# Mutating a nanobody against Na(+)-translocating NADH-quinone reductase subunit F

The starting design is a 122-residue nanobody that sits against subunit F of bacterial Na(+)-translocating NADH-quinone reductase, using all three CDRs and part of its framework. The structures here are computed, and every verdict on binding is a prediction from the modeled interface, with nothing measured.

Target: MIASIHFEDDQKTVQVEASQPLTKICDEHPASILFGCRSVACGTCLIEVMSGMDNLSPIKDEERILLDILVPDNPNLRLACQCVVQGDIRIRVAE

Starting nanobody: EVQLVESGGGLVQPGGSLRLSCAASGFTISDFWMSWVRQAPGKGLEWIGRITSRGRIKYNPSLESLVTISRDNSKNTLYLQMNSLRAEDTATYYCARLGAARRHGGPPGIYWGQGTTVTVSS

Predicted complex (target, then binder):
């Protein structure tokens, strides 16, 4: 199964095998998304999912709690380091 | 090192106004998303609003008519203006940093200030 990831900031699309962590995809296909500690704690990898939220692994409790406390106004935000890509997505760095 | 220091809290009468400050050091506030959050005694955390790195502001709809978020990038300071204060606005007010920025002039992590206490009482 092939997934298409469009990086809005870079105006590029990559094709990868589905079920891969976004961290791995970005290590192999450099993009504007930055990763810090690769855990919920750093918050550096905040992204906006423009389309395809259902194609990302489900948000877990720690990530949801953090986002609900600090930025509950936008349901399309995720921490990129917590995402496994299951299908086509379009994403950008949260600015 | 990253620090957030809130100030401007105190005792205020009902109907009064206060401006809280969140002075940031160790990073540039316009590079990150910043939020204001409060906690009334015995209650959970309540989101007030946030400002994005690009300066876009959103508020908790229940508070939108009472609060204004702004920042002064030359002073590296975030502000919360509160008007028409009532007893239920008694709380400790915190600022917090999160988010990614296009320019990364600070260490990674989510940082909270120590809080500043506002007491609304006649």
């Amino acid at each position: 199964m092939i997934a298409s990831i469009h990086f809005e900031d870079d105006q590029k699309t990559v094709q990868v095998e589905a079920s891969q962590p976004l961290t791995k995809i970005c290590d192999e296909h450099p993009a504007s998304i930055l990763f810090g500690c690769r855990s919920v704690a750093c918050g550096t990898c905040l992204i906006e999912v423009m389309s395809g939220m259902d194609n990302l692994s489900p948000i877990k409790d720690e990530e949801r709690i953090l986002l609900d406390i600090l930025v509950p106004d936008n349901p399309n935000l995720r921490l990129a380091c917590q995402c496994v890509v299951q299908g086509d997505i379009r994403i950008r760095v949260a600015e | 090192e990253v620090q957030l220091v809130e100030s401007g809290g105190g005792l205020v009468q009902p109907g009064g106004s206060l401006r809280l400050s969140c002075a940031a050091s160790g990073f540039t506030i316009s590079d990150f998303w910043m939020s204001w959050v409060r906690q009334a005694p015995g209650k959970g955390l309540e989101w007030i609003g946030r400002i994005t790195s690009r300066g876009r502001i959103k508020y908790n709809p229940s508070l939108e008519s009472l609060v204004t978020i702004s920042r002064d990038n030359s002073k590296n300071t975030l502000y919360l203006q509160m008007n028409s204060l009532r007893a239920e606005d008694t709380a400790t007010y915190y600022c917090a940093r999160l988010g990614a920025a296009r320019r990364h002039g600070g260490p990674p992590g989510i940082y909270w200030g120590q809080g500043t206490t506002v007491t609304v009482s006649s």

Numbering runs sequentially along each chain, without an antibody scheme. The binder's framework residues Leu45, Trp47 and Trp112 cover the target's helical Ile69 and Leu70. Beside them, binder Trp33 and Leu98 share a hydrophobic patch around target Leu46 and Val71. CDR3 follows the target loop from Ala41 to Gly43, while binder arginines pair with target Asp73 and Glu95.

## The acidic rim and the helix contact

The first design changes Lys58 to Leu in CDR2, where the lysine rests against target Asp73. The mutation is predicted to be deleterious. The variant cannot be placed reliably, so its contacts are unknown, but leucine is plausibly a poorer neighbor for a carboxylate than lysine is.

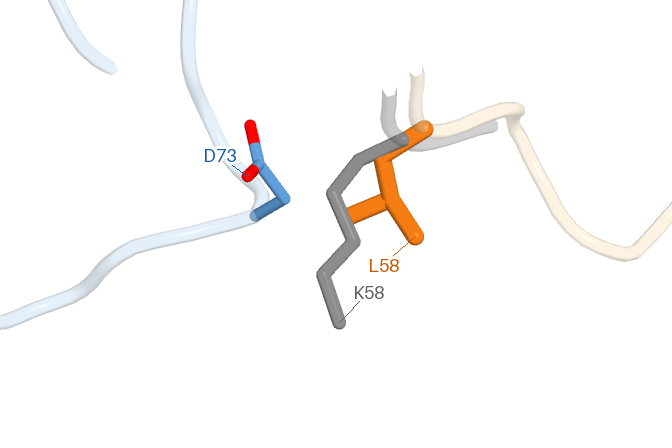
Binder Lys58 to Leu beside target Asp73, with the old side chain gray, the new one orange and the target blue. These views use one predicted model apiece and draw its polar contacts as dashes; the discussion ignores those that don't recur across predictions.

In CDR3, Arg102 to Leu removes a salt bridge to target Glu95. Predicted affinity is about the same. The leucine settles against target Ser32, Ile33 and Leu34, so new packing may offset the lost charge pair. Neutral mutations are not carried forward, and the starting design remains the incumbent, the best so far.

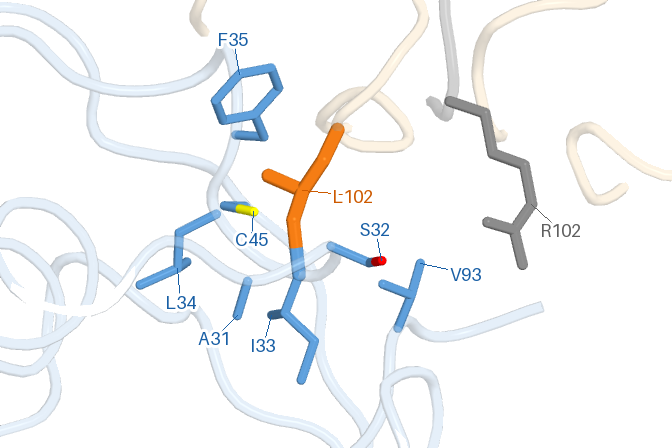
Arg102 to Leu near target Ser32, Ile33 and Leu34, with the old binder laid onto the new pose.

Ser35 to Trp enlarges a CDR1 residue that touches target Leu70 and hydrogen-bonds to its backbone. Predicted affinity is lower, and no dependable binding geometry emerges. An indole probably needs more room than this spot against the helix offers.

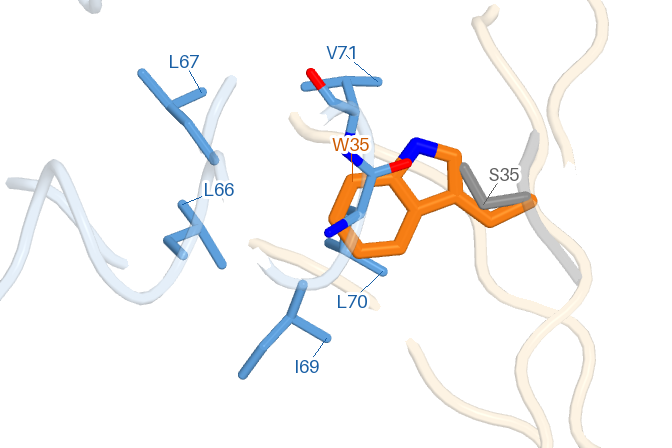
Ser35 to Trp, overlaid on the earlier pose, near target Ile69, Leu70 and Val71.

Ser53 to Leu alters a CDR2 residue that only grazes target Glu95. This is predicted to be neutral. Leucine does pack against the glutamate, but a nonpolar contact with a charged residue presumably adds little.

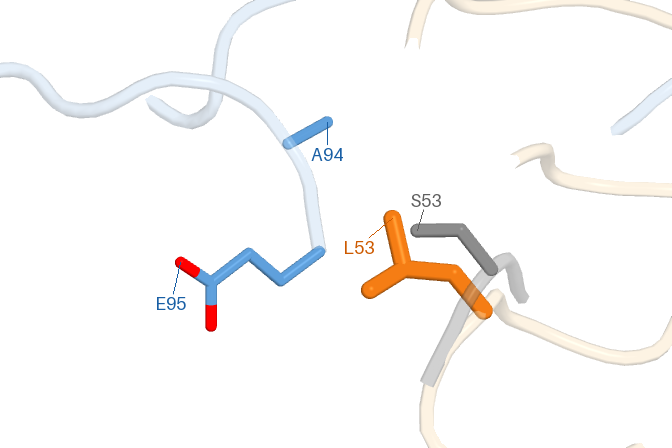
Ser53 to Leu beside target Ala94 and Glu95.

## The hydrophobic patch and its neighboring loop

Gly99 to Ser adds a side chain where the CDR3 backbone hydrogen-bonds to that of target Gly43. Predicted affinity is essentially unchanged. The serine contacts target Leu46 in place of that bond, which looks like an even trade.

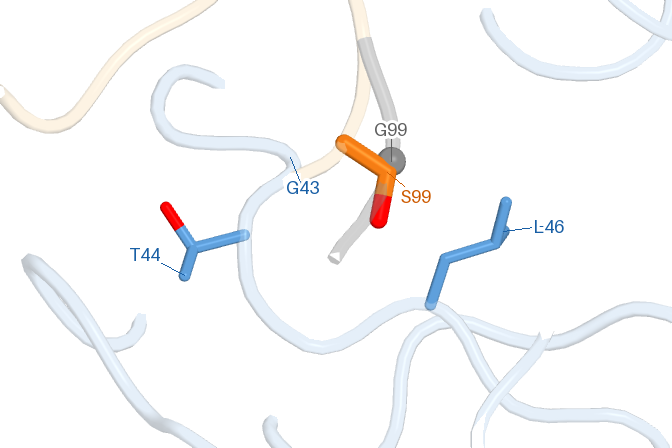
Gly99 to Ser with target Gly43, Thr44 and Leu46.

The next design combines Trp33 to Gly, Arg50 to Gly and Arg56 to Leu. In CDR1, Trp33 contacts target Leu46, Val71, Leu77, Ala94 and Glu95 and hydrogen-bonds to the Ala94 backbone. In CDR2, Arg50 forms a salt bridge with target Asp73, and Arg56 brushes target Glu95. The combination is predicted to be deleterious, and its placement is uncertain. Removing a broad packing surface and two positive charges near acidic residues is a likely cause, though their shares cannot be separated.

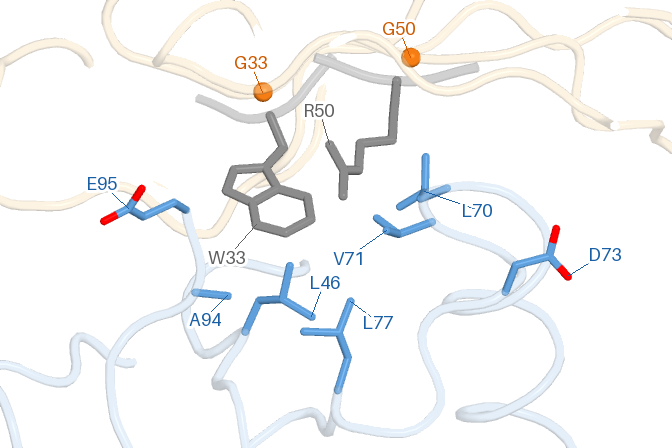
Trp33 to Gly and Arg50 to Gly, with target Leu46, Val71, Asp73 and Glu95.

Ala100 to Tyr puts a ring at a CDR3 position that lightly touches target Thr44, Val93 and Ala94. The predicted effect is neutral. Tyrosine lies against target Leu34 and Thr44, so there seems to be room here but little reward for filling it.

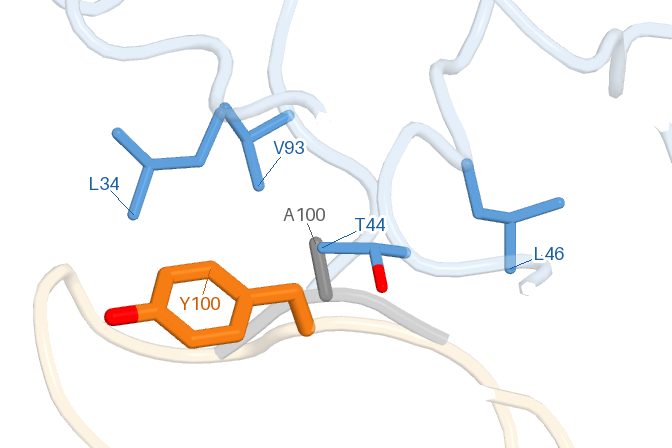
Ala100 to Tyr among target Leu34, Thr44, Leu46 and Val93.

Trp33 to Tyr, Leu98 to Asn and Gly99 to Arg come together. Trp33 spans the hydrophobic patch, Leu98 contacts target Leu46, Leu70 and Val71, and Gly99 bonds to target Gly43. Predicted affinity is lower, with no trustworthy pose to inspect. A polar amide probably suits those aliphatic neighbors poorly, although either other mutation could contribute.

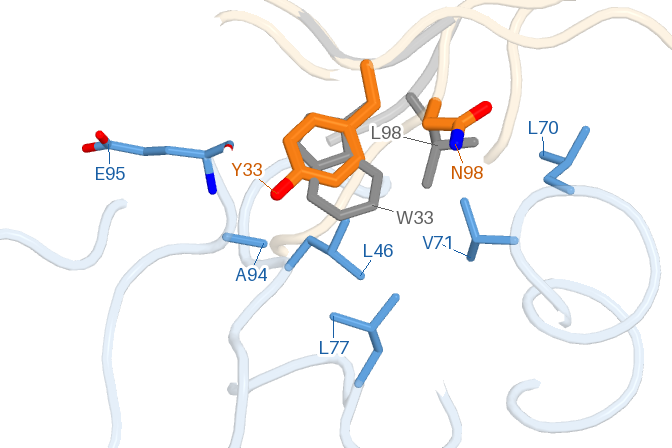
Trp33 to Tyr and Leu98 to Asn, overlaid on the earlier pose, near target Leu46, Leu70 and Val71.

Within CDR3, another design makes Gly99 to Thr, Arg102 to His and Gly109 to Phe. The glycines form backbone hydrogen bonds with target Gly43 and Cys42 respectively, and the arginine pairs with target Glu95. This set is predicted to be deleterious. Its contacts are unresolved, but two bulkier residues might change how CDR3 meets the target loop.

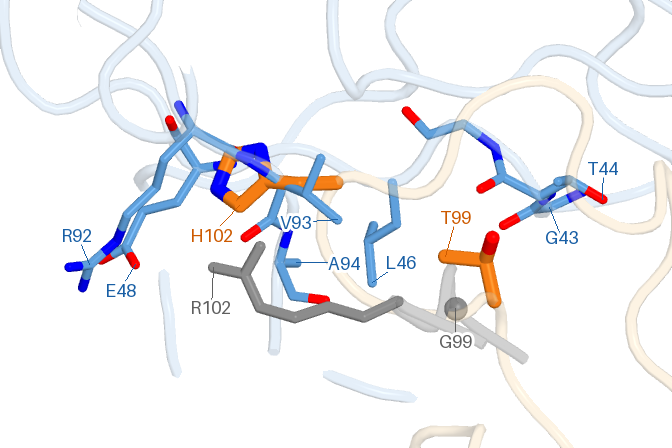
Arg102 to His and Gly99 to Thr, overlaid on the earlier pose, near target Gly43, Thr44, Leu46 and Val93.

Next come Trp33 to Phe, Arg54 to Asp and His104 to Trp. These replace the indole bonded to target Ala94, an arginine paired with target Glu95 and a histidine resting on target Leu34. Predicted affinity is lower, and the binder finds no convincing position. Phenylalanine cannot donate the indole's hydrogen bond, and aspartate may repel the glutamate, so there are at least two possible causes.

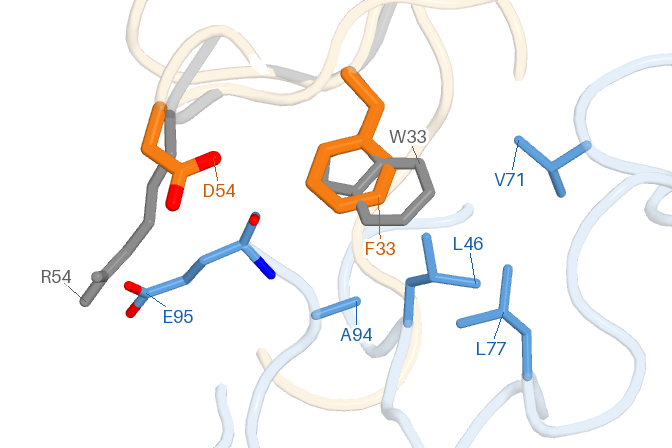
Trp33 to Phe and Arg54 to Asp, overlaid on the earlier pose, near target Leu46, Ala94 and Glu95.

Still working from the starting sequence, a design combines Trp33 to Arg, Leu98 to Trp and Gly109 to Asp. Trp33 and Leu98 both cover target Leu46 and Val71, while Gly109 bonds to the backbone of target Cys42. Predicted affinity is much higher, and this becomes the incumbent.

Trp98 keeps the leucine's partners and also reaches target Gly43. Arg33 packs against target Leu46 and Glu95 and preserves the hydrogen bond to Ala94, whereas Asp109 only skims target Ala41 and Cys42. Elsewhere in CDR3, Gly99 now bonds to the backbone of target Cys42, the Ala100 backbone bonds to target Thr44, and Pro108 meets target Cys37. The binder gives up Ser35's bond to target Leu70, Lys58's contact with Asp73 and Ile110's contact with Gly43.

One reading is that a large ring covers the patch better from position 98, while arginine suits its acidic border. No single mutation can be given the credit, however.

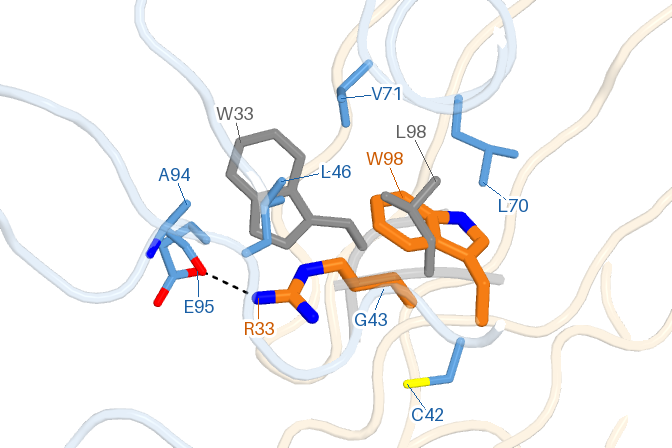
Trp33 to Arg and Leu98 to Trp, with target Gly43, Leu46, Leu70, Val71, Ala94 and Glu95.

## CDR2 opposite target Glu95

On the new incumbent, Arg54 to Glu reverses the charge of a residue that forms a salt bridge with target Glu95. This is predicted to be strongly deleterious. The two carboxylates now lie close together, making repulsion the likely cause. Binder Arg33 also loses its packing against target Leu46 and gains a bond to the Glu95 backbone.

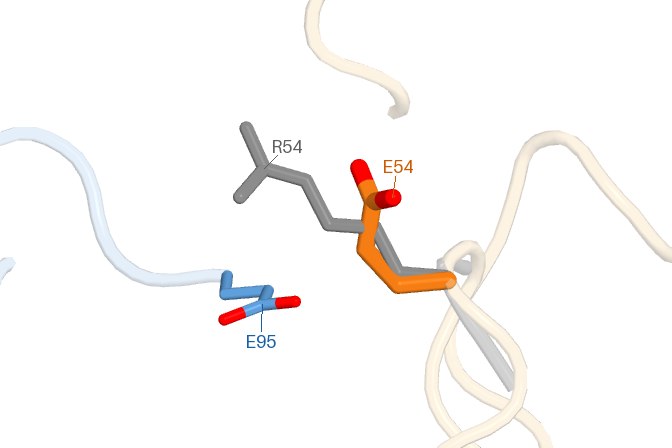
Arg54 to Glu beside target Glu95, with the old binder laid onto the new pose.

Arg54 to Ser replaces the same salt-bridging arginine with a small, uncharged residue. Predicted affinity is about level with the incumbent, which stays. Serine hardly reaches target Glu95. Taken together, these two designs suggest that this salt bridge is dispensable but that a negative charge in its place is costly.

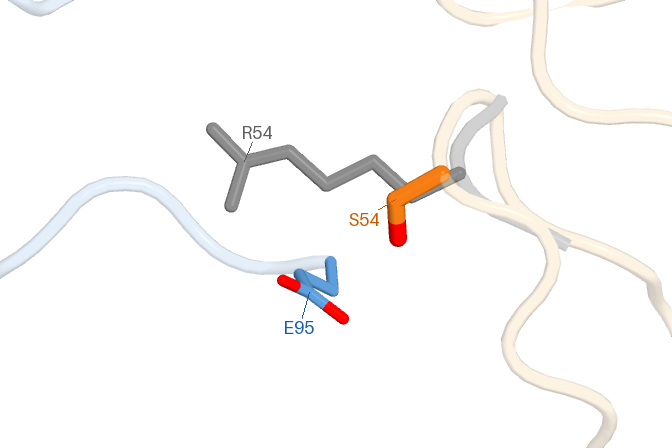
Arg54 to Ser beside target Glu95.

## The central patch and CDR3

Arg33 to Trp, Arg56 to Ser and Trp98 to Ile are made together. Arg33 contacts target Leu46, Ala94 and Glu95, Arg56 is just within reach of that glutamate, and Trp98 covers target Gly43, Leu46, Leu70 and Val71. Predicted affinity is far lower.

The binder shifts, with Trp33 back on the patch and Ile98 reaching only target Leu46 and Leu70. The original contacts of binder Ser35 and Lys58 return, but Gly99 and Ala100 lose their bonds to target Cys42 and Thr44. This suggests that the Arg33 and Trp98 pairing helps seat CDR3, although the mutation at 56 may also matter.

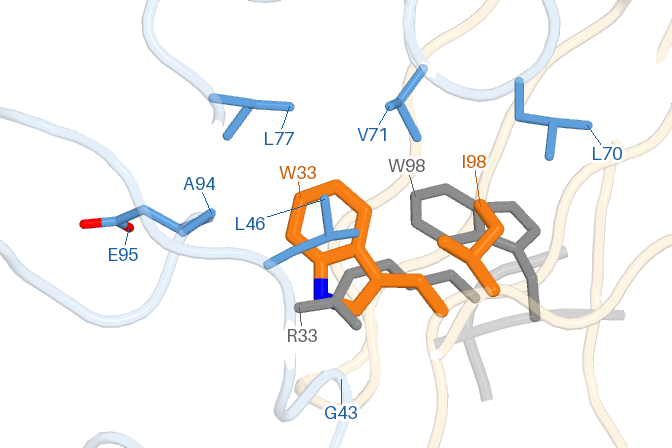
Arg33 to Trp and Trp98 to Ile, with target Gly43, Leu46, Leu70, Val71 and Glu95.

Another CDR3 design carries Arg102 to Thr, Asp109 to Ser and Ile110 to Met. Arg102 now only grazes target Leu34, as Asp109 does target Ala41 and Cys42. Ile110 packs against target Ala41, Cys42 and Leu66 and shares a backbone hydrogen bond with Ala41. The set is predicted to be strongly deleterious and yields no reliable complex. Losing the branched isoleucine is a reasonable suspect because it is the most engaged of the three, but it is never changed alone.

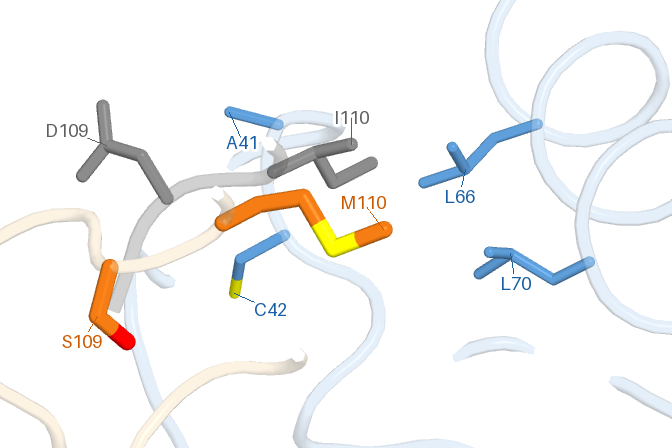
Ile110 to Met and Asp109 to Ser, with target Ala41, Cys42, Leu66 and Leu70.

Arg33 to Trp, Gly99 to Ser and Asp109 to Gly replace the arginine bonded to target Ala94, the glycine bonded to target Cys42 and the aspartate at that loop's edge. Predicted affinity is much lower, and the pose is too uncertain to read. Trp98 is still present, so it seems to depend on its neighbors. Tryptophans at both 33 and 98 might compete for one patch, and Ser99, though tolerated in the starting design, may fit less well here.

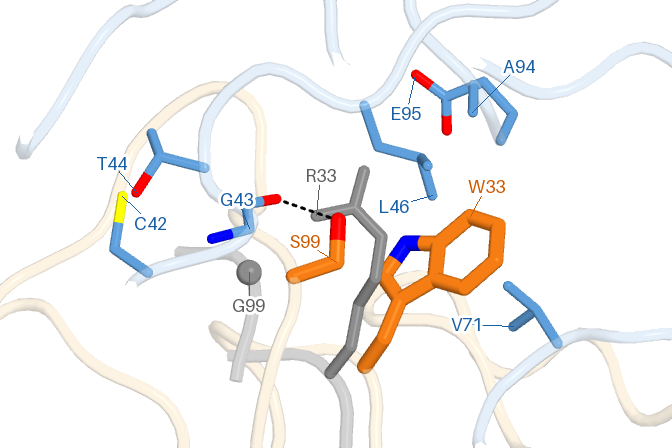
Arg33 to Trp and Gly99 to Ser, with target Cys42, Gly43, Leu46 and Ala94.

## Around the end of the target chain

Thr52 to Asn changes a CDR2 residue that lies against target Glu95. The mutation is predicted to be beneficial and is carried forward. Asparagine keeps that contact, while binder Arg33 trades its packing against Glu95 for a hydrogen bond to its backbone. The amide may allow a better polar arrangement, but the same bond appears with Arg54 to Glu, so the contacts do not fully explain the gain.

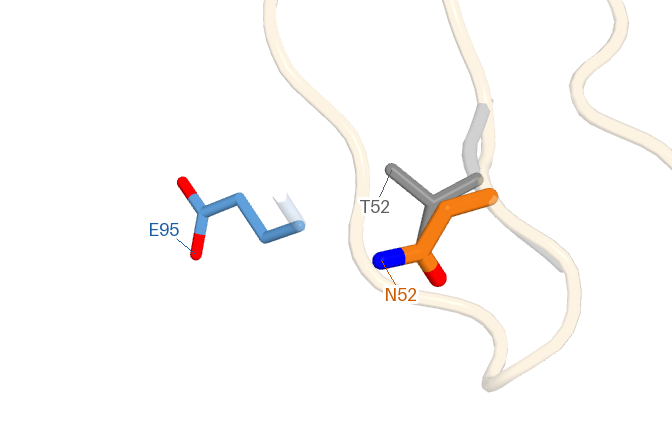
Thr52 to Asn beside target Glu95.

## The whole interface

The best design overall carries Trp33 to Arg, Thr52 to Asn, Leu98 to Trp and Gly109 to Asp. Its predicted affinity is far higher than that of the starting design, and its interface is modeled with moderate confidence.

Final nanobody: EVQLVESGGGLVQPGGSLRLSCAASGFTISDFRMSWVRQAPGKGLEWIGRINSRGRIKYNPSLESLVTISRDNSKNTLYLQMNSLRAEDTATYYCARWGAARRHGGPPDIYWGQGTTVTVSS

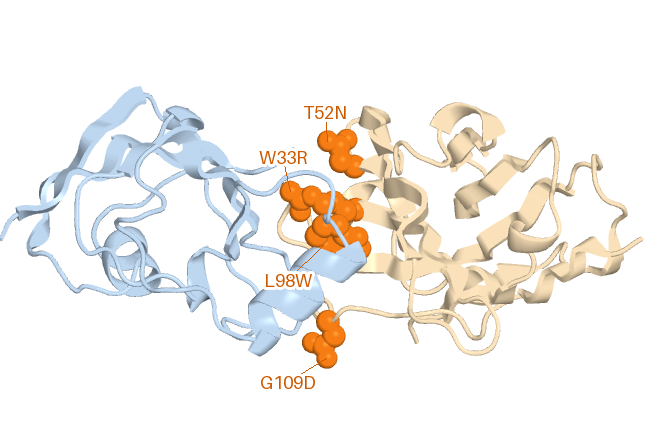
The final complex, with the target pale blue, the binder pale orange and the side chains that differ from the start as orange spheres.

The predictions favor a large aromatic residue at binder position 98, covering target Leu46, Leu70 and Val71, together with an arginine at 33 that bonds to the backbone of target Ala94 and Glu95. Asp109 accompanies that pair, though its own contribution is unknown. Along the target loops from Gly36 to Thr44, the favored CDR3 makes backbone hydrogen bonds through Gly99, Ala100 and Ile110 and packs through Pro108 and Ile110. Framework Leu45, Trp47 and Trp112, which are never varied, give the target helix a hydrophobic cover.

At the acidic rim, the predictions favor positive or uncharged polar side chains: binder Arg50 against target Asp73, and binder Asn52 and Arg56 against target Glu95. Extra hydrophobic bulk at 53 or 100 brings no predicted gain in the starting design. The clearest thing to avoid is a negative charge at 54, followed by tryptophan at 35 and leucine at 58, both tested only on the starting sequence. On the less direct evidence of combined mutations, the predictions also disfavor a smaller or polar residue at 98, and tryptophans at 33 and 98 together.